The target was a cupin domain-containing protein from Dyella: MRTTLLLTALLMLAAVGPAKATQDDTLLTAALTQAPGRALEALQVSYAPGEASKPHSHDRDAYVYVLNGEVRSQVEGQALRVYAAGENWFEPAGARHLVSANASNTVPATILVVFVGKPRASHK

The starting design was a 63-residue minibinder: SQEEPSEEYLAFMREIPEALQEEFRKFRAQGKKKSSEIVEALLEAVNRFFEKNRERYRRIAAQ

The site consisted mainly of target strands and an adjoining loop. Binder helix 1 lay against target Y63 and Y65, while helix 2 covered a nonpolar patch including target L27, L28, A30 and L40 and reached the loop at L32 to A35. All structures and binding outcomes described here were computed, not measured. Edits always refer to binder residues.

Round 1 combined I38W and Y57Q, and predicted affinity decreased sharply. Binder Y57 had rested on target A35 and R38, hydrogen-bonding to the latter, while I38 only grazed target L112. The variant could not be placed reliably, so neither the lost ring nor the bulky tryptophan could be singled out.

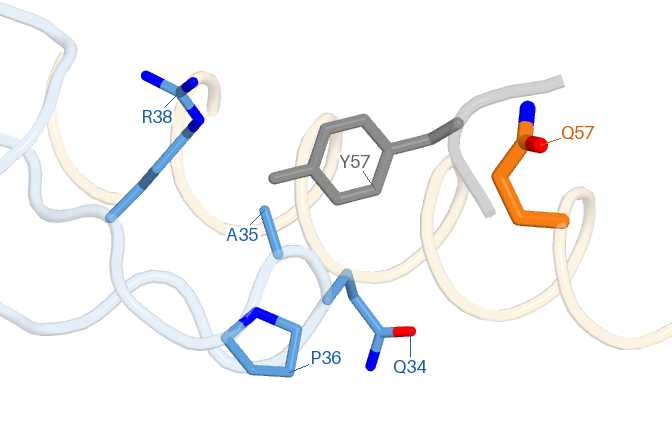
Y57Q overlaid on the incumbent's pose near target Q34, A35, P36 and R38, with the old side chain gray, the new one orange and target residues blue. These views use one predicted model apiece and draw its polar contacts as dashes; some don't hold up in repeat predictions, and the text doesn't count them.

In round 2, E40D and L43D were predicted to destabilize the complex. Binder L43 had covered target L28 and A30, whereas aspartate reached only L28. Position 40 made no lasting contact in either form, so a charge on the nonpolar patch was the likelier cause.

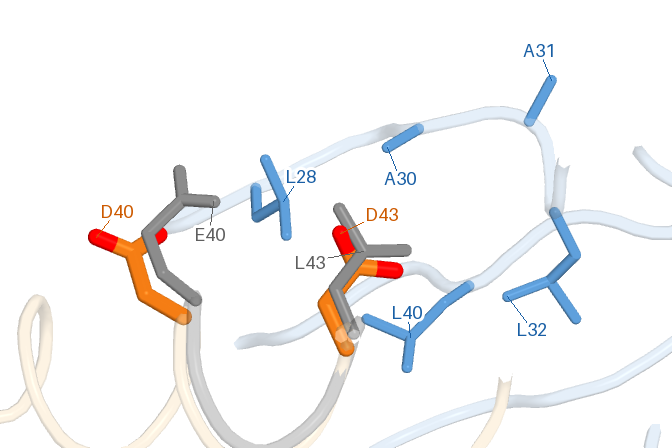
L43D and E40D with target L28, A30, L32 and L40.

V46A and N47S, in round 3, were expected to reduce affinity greatly. Binder V46 had sat against target L32 and L40, and N47 had hydrogen-bonded to the backbone of target T33 and Q34. Shorter side chains may have fallen short of these partners, but there was no dependable pose to confirm it.

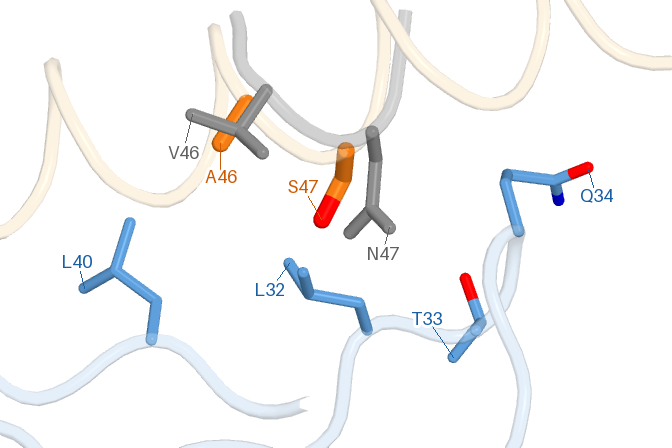
N47S and V46A overlaid on the incumbent's pose near target L32, T33, Q34 and L40.

Round 4 paired L20H with N47Y, and the predicted effect was strongly negative. The edits put a polar ring in place of the leucine against target Y63 and a large aromatic in place of the amide bonded to the target loop. The variant's placement was too uncertain to assign new contacts.

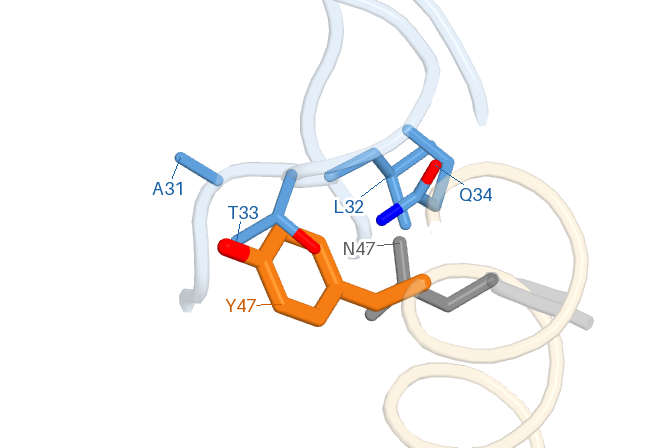
N47Y overlaid on the incumbent's pose near target A31 to Q34.

With M13L and N47L in round 5, predicted affinity fell steeply. Again no reliable pose emerged. Binder M13 had only brushed target D61, which pointed toward position 47: leucine resembles asparagine in size, but its side chain cannot hydrogen-bond to the target backbone.

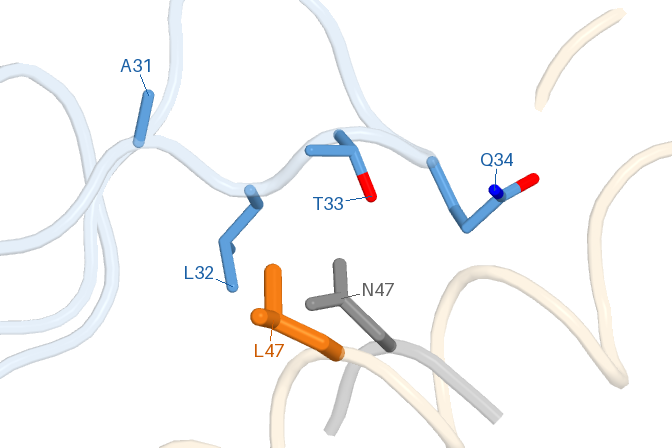
N47L overlaid on the incumbent's pose near target A31 to Q34.

Round 6 introduced P17G and E51G, which were predicted to stabilize the complex substantially. Binder P17 had leaned on target Y63; now the G17 backbone hydrogen-bonded to target Y65, and the M13 backbone to target Y63. Removing the proline ring plausibly let both tyrosines reach the main chain. Position 51 largely withdrew from target Q34, and binder Y57 left target A35. Both edits entered the incumbent, their separate contributions unresolved.

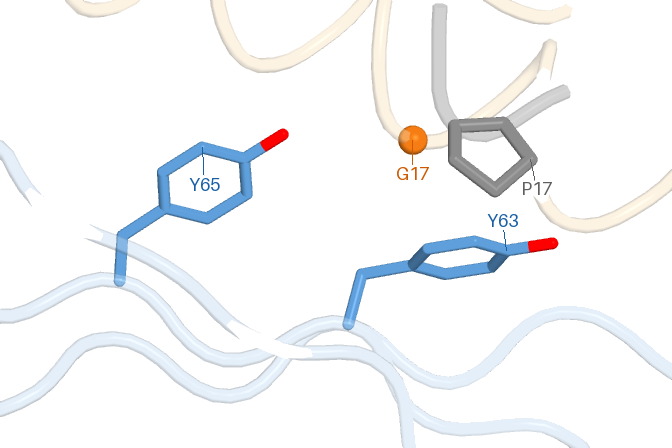
P17G with target Y63 and Y65.

S35P and L42I followed in round 7 and were expected to enhance affinity. Position 35 traded a hydrogen bond to target Q44 for nonpolar contact with target L27 and L67. Binder I42 settled against target V114, which leucine had only skimmed, and binder F24 gained target N88. Closer packing may have outweighed the lost bond, and both edits were kept.

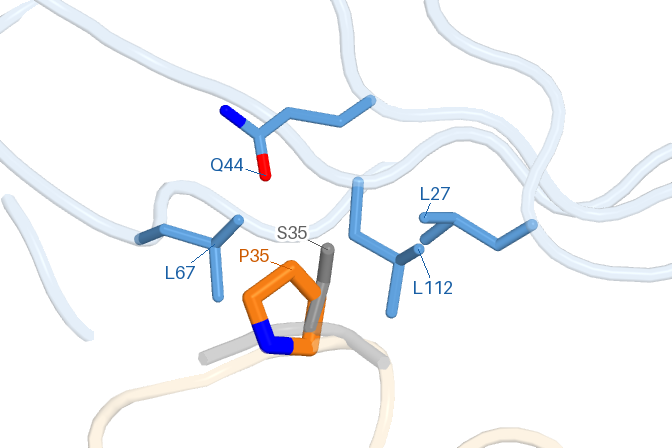
S35P with target L27, Q44, L67 and L112.

In round 8, V39Q and Y57F had a large negative predicted effect. Binder V39 had contacted target L27, L28 and A42, but glutamine retained only L28, suggesting a poor match to this nonpolar surface. F57 stayed on target R38 without the hydrogen bond. The binder also shifted, and helix 1 lost contacts with target F90 and N88.

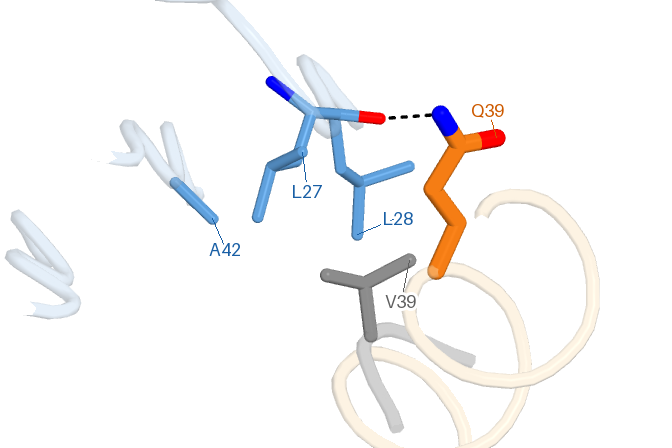
V39Q with target L27, L28 and A42.

Round 9 combined I38L with Y57F, and predicted affinity increased. Where isoleucine had hardly reached target L112, leucine engaged both it and target Y65, perhaps because it branches farther from the backbone. Binder F27 and V39 gained target Y65 and L112 respectively, although Q21 and P35 each lost a packing contact. F57 again lay on target R38, so the tyrosine's hydrogen bond appeared dispensable. Both edits were carried forward.

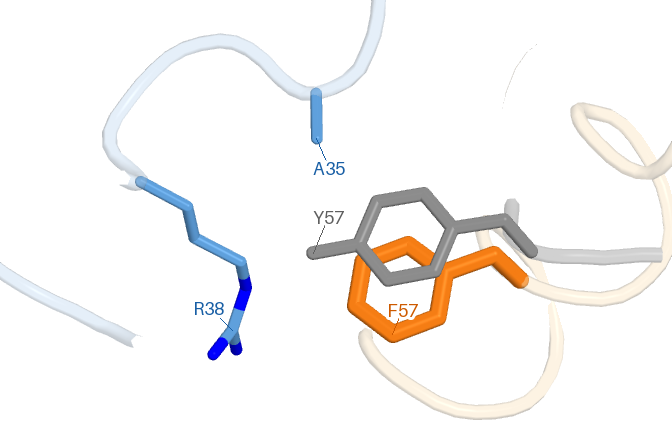
Y57F with target A35 and R38.

F24M and R28K, in round 10, were predicted to destabilize the complex severely. Methionine kept the phenylalanine's contact with target Y65 but not N88, and lysine lost the arginine's contact with target G86. Binder Y9, L10 and R14 also released target R38, P92 and F90, suggesting that helix 1 had loosened along its length.

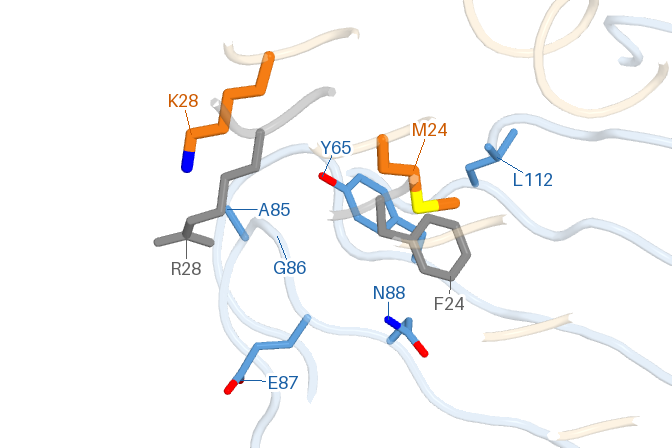
F24M and R28K with target Y65, G86 and N88.

Round 11 tested M13V and V46F, and predicted affinity dropped markedly. V13 touched target Y63 and F90 but lacked the methionine's contact with D61 and backbone bond to Y63. F46 kept target L40 and exchanged L32 for Y63 and V116. Binder F50 lost target V116, and L10 and R14 lost contacts too, so the larger ring may have crowded the interface.

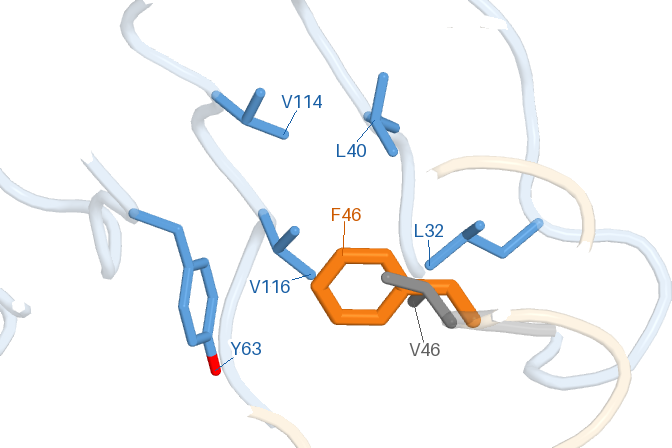
V46F with target L32, L40, Y63 and V116.

Y9N and F24Y were expected to reduce affinity in round 12. Binder Y9 had hydrogen-bonded to target R38 and D61, whereas asparagine found no steady partner. Y24 added hydrogen bonds to the backbone of target V66 and G86, but binder F27 and L38 came off target Y65. The new bonds apparently did not repay these losses.

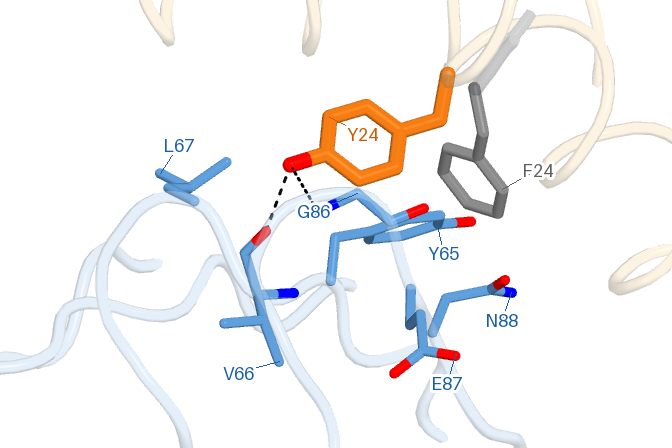
F24Y with target Y65, V66, L67, G86 and N88.

For E40K and I42Q in round 13, the predicted effect was negative. Position 40 gave up a marginal contact with target L28. Position 42 went from packing against target V114 to glancing contacts with target L40, Y65, L112 and V114, a largely hydrophobic setting that probably suited an amide poorly.

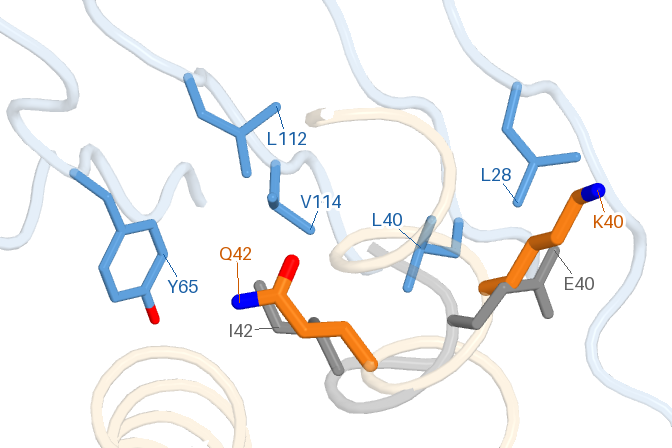
I42Q and E40K with target L28, L40, Y65, L112 and V114.

Round 14 brought M13N and L43F, with a large decrease in predicted affinity. N13 still hydrogen-bonded to target Y63 but left D61, while F43 spread onto target A31 and L32 and left L40. Binder Y9, L10 and R14 all lost contacts, and either edit could have unsettled that end of helix 1.

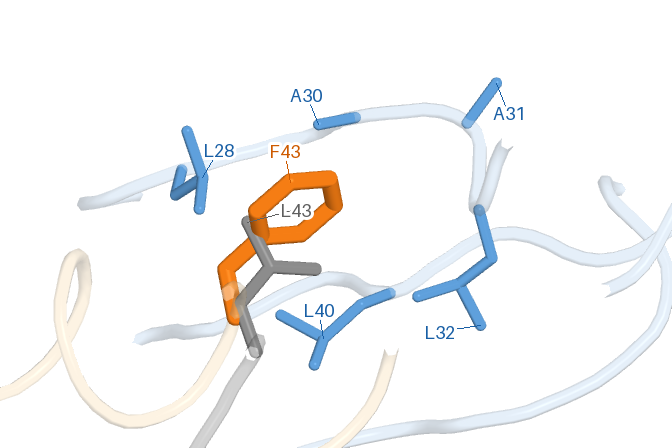
L43F with target L28, A30, A31, L32 and L40.

R14Y and L43Q, in round 15, left predicted affinity essentially unchanged, and the incumbent stayed. Tyrosine lay on target F90 as arginine had. Glutamine kept target L28 but lost A30 and L40, while binder N47 gained a hydrogen bond to target T33. Position 43 may tolerate a neutral polar residue, or gains elsewhere may have masked its cost.

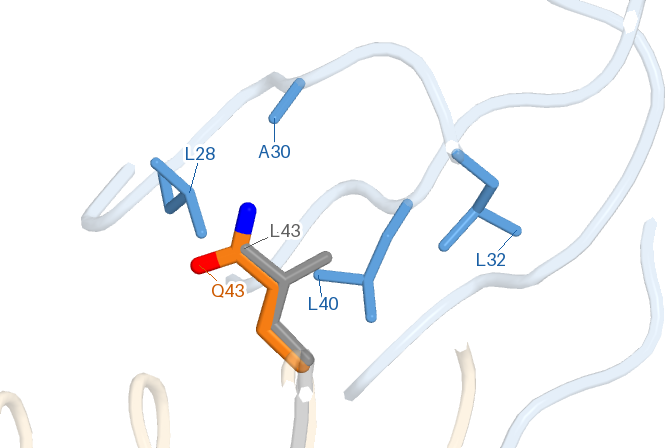
L43Q with target L28, A30, L32 and L40.

In round 16, Q21T and N47F were predicted to destabilize the complex greatly. The edits removed two amides, one bonded to target N88 and the other to the target loop backbone. As with every other variant lacking binder N47, no trustworthy pose was obtained.

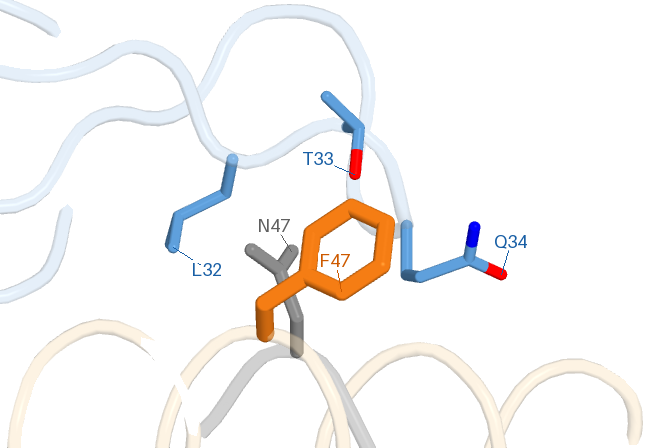
N47F overlaid on the incumbent's pose near target L32, T33 and Q34.

Round 17 paired L38F with V39I, which were expected to reduce affinity. F38 lost the leucine's hold on target Y65 and only grazed L67 and L112. I39 kept target L28 and A42 but lost L27 and L112. Both side chains were larger yet packed less well, suggesting that shape mattered more than hydrophobic bulk.

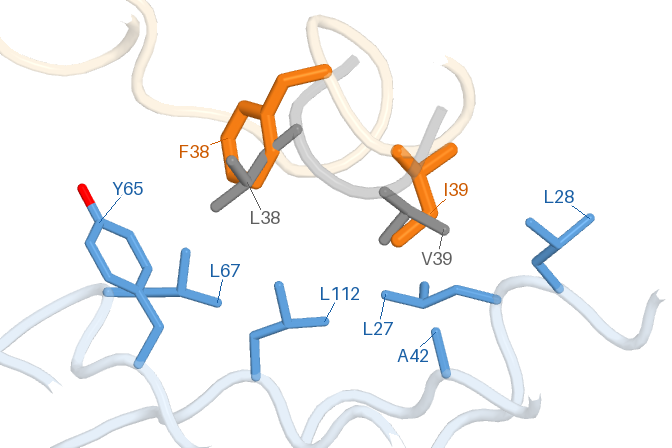
V39I and L38F with target L27, L28, A42, Y65, L67 and L112.

With L10Y and F27W in round 18, predicted affinity decreased. Y10 preserved the leucine's contacts with target F90 and P92. W27, however, left target Y65 and scarcely reached L67, and binder L38 also lost target Y65. The larger indole may have disrupted packing around that tyrosine.

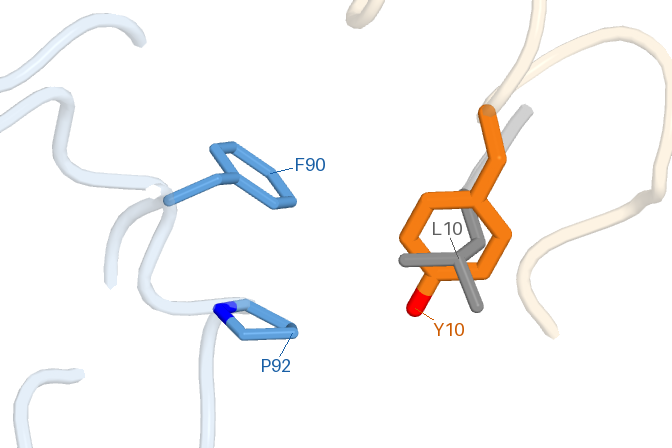
L10Y with target F90 and P92.

The best design overall was the incumbent from round 9, carrying P17G, S35P, I38L, L42I, E51G and Y57F. Its modelled interface was confident, and its predicted affinity was far above that of the starting design.

Final sequence: SQEEPSEEYLAFMREIGEALQEEFRKFRAQGKKKPSELVEAILEAVNRFFGKNRERFRRIAAQ

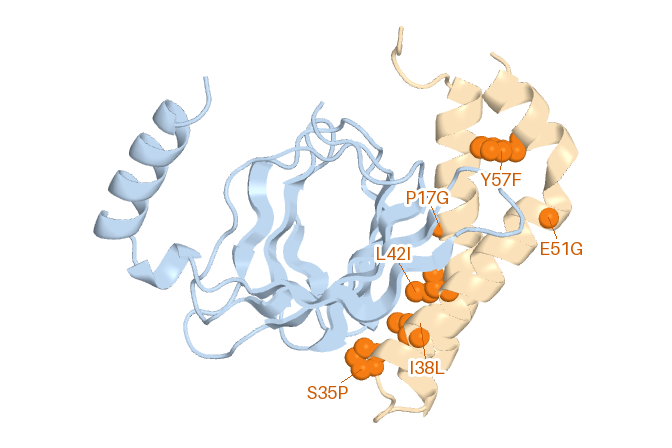
The final complex, with the target pale blue, the binder pale orange and side chains that differ from the start as orange spheres.

On binder helix 2, the predictions favored N47 for bonding to the backbone of target T33 and Q34, although it was never edited alone. They also favored modest nonpolar side chains at P35, L38, V39, I42 and V46, chiefly against the target strands, with the F50 and F57 rings meeting the target loop. Position 43 appeared to accept leucine or glutamine.

On helix 1, the favored arrangement surrounded target Y63 and Y65 with binder I16, L20, F24 and F27, while glycine at 17 seemed to leave room for backbone hydrogen bonds. Binder L10, M13 and R14 covered target F90, and Y9 and Q21 supplied side-chain hydrogen bonds. As far as paired edits could show, the predictions disfavored replacing N47, placing polar residues at 39 or 42 or a negative charge at 43, and adding aromatic bulk at 27, 38, 43 or 46.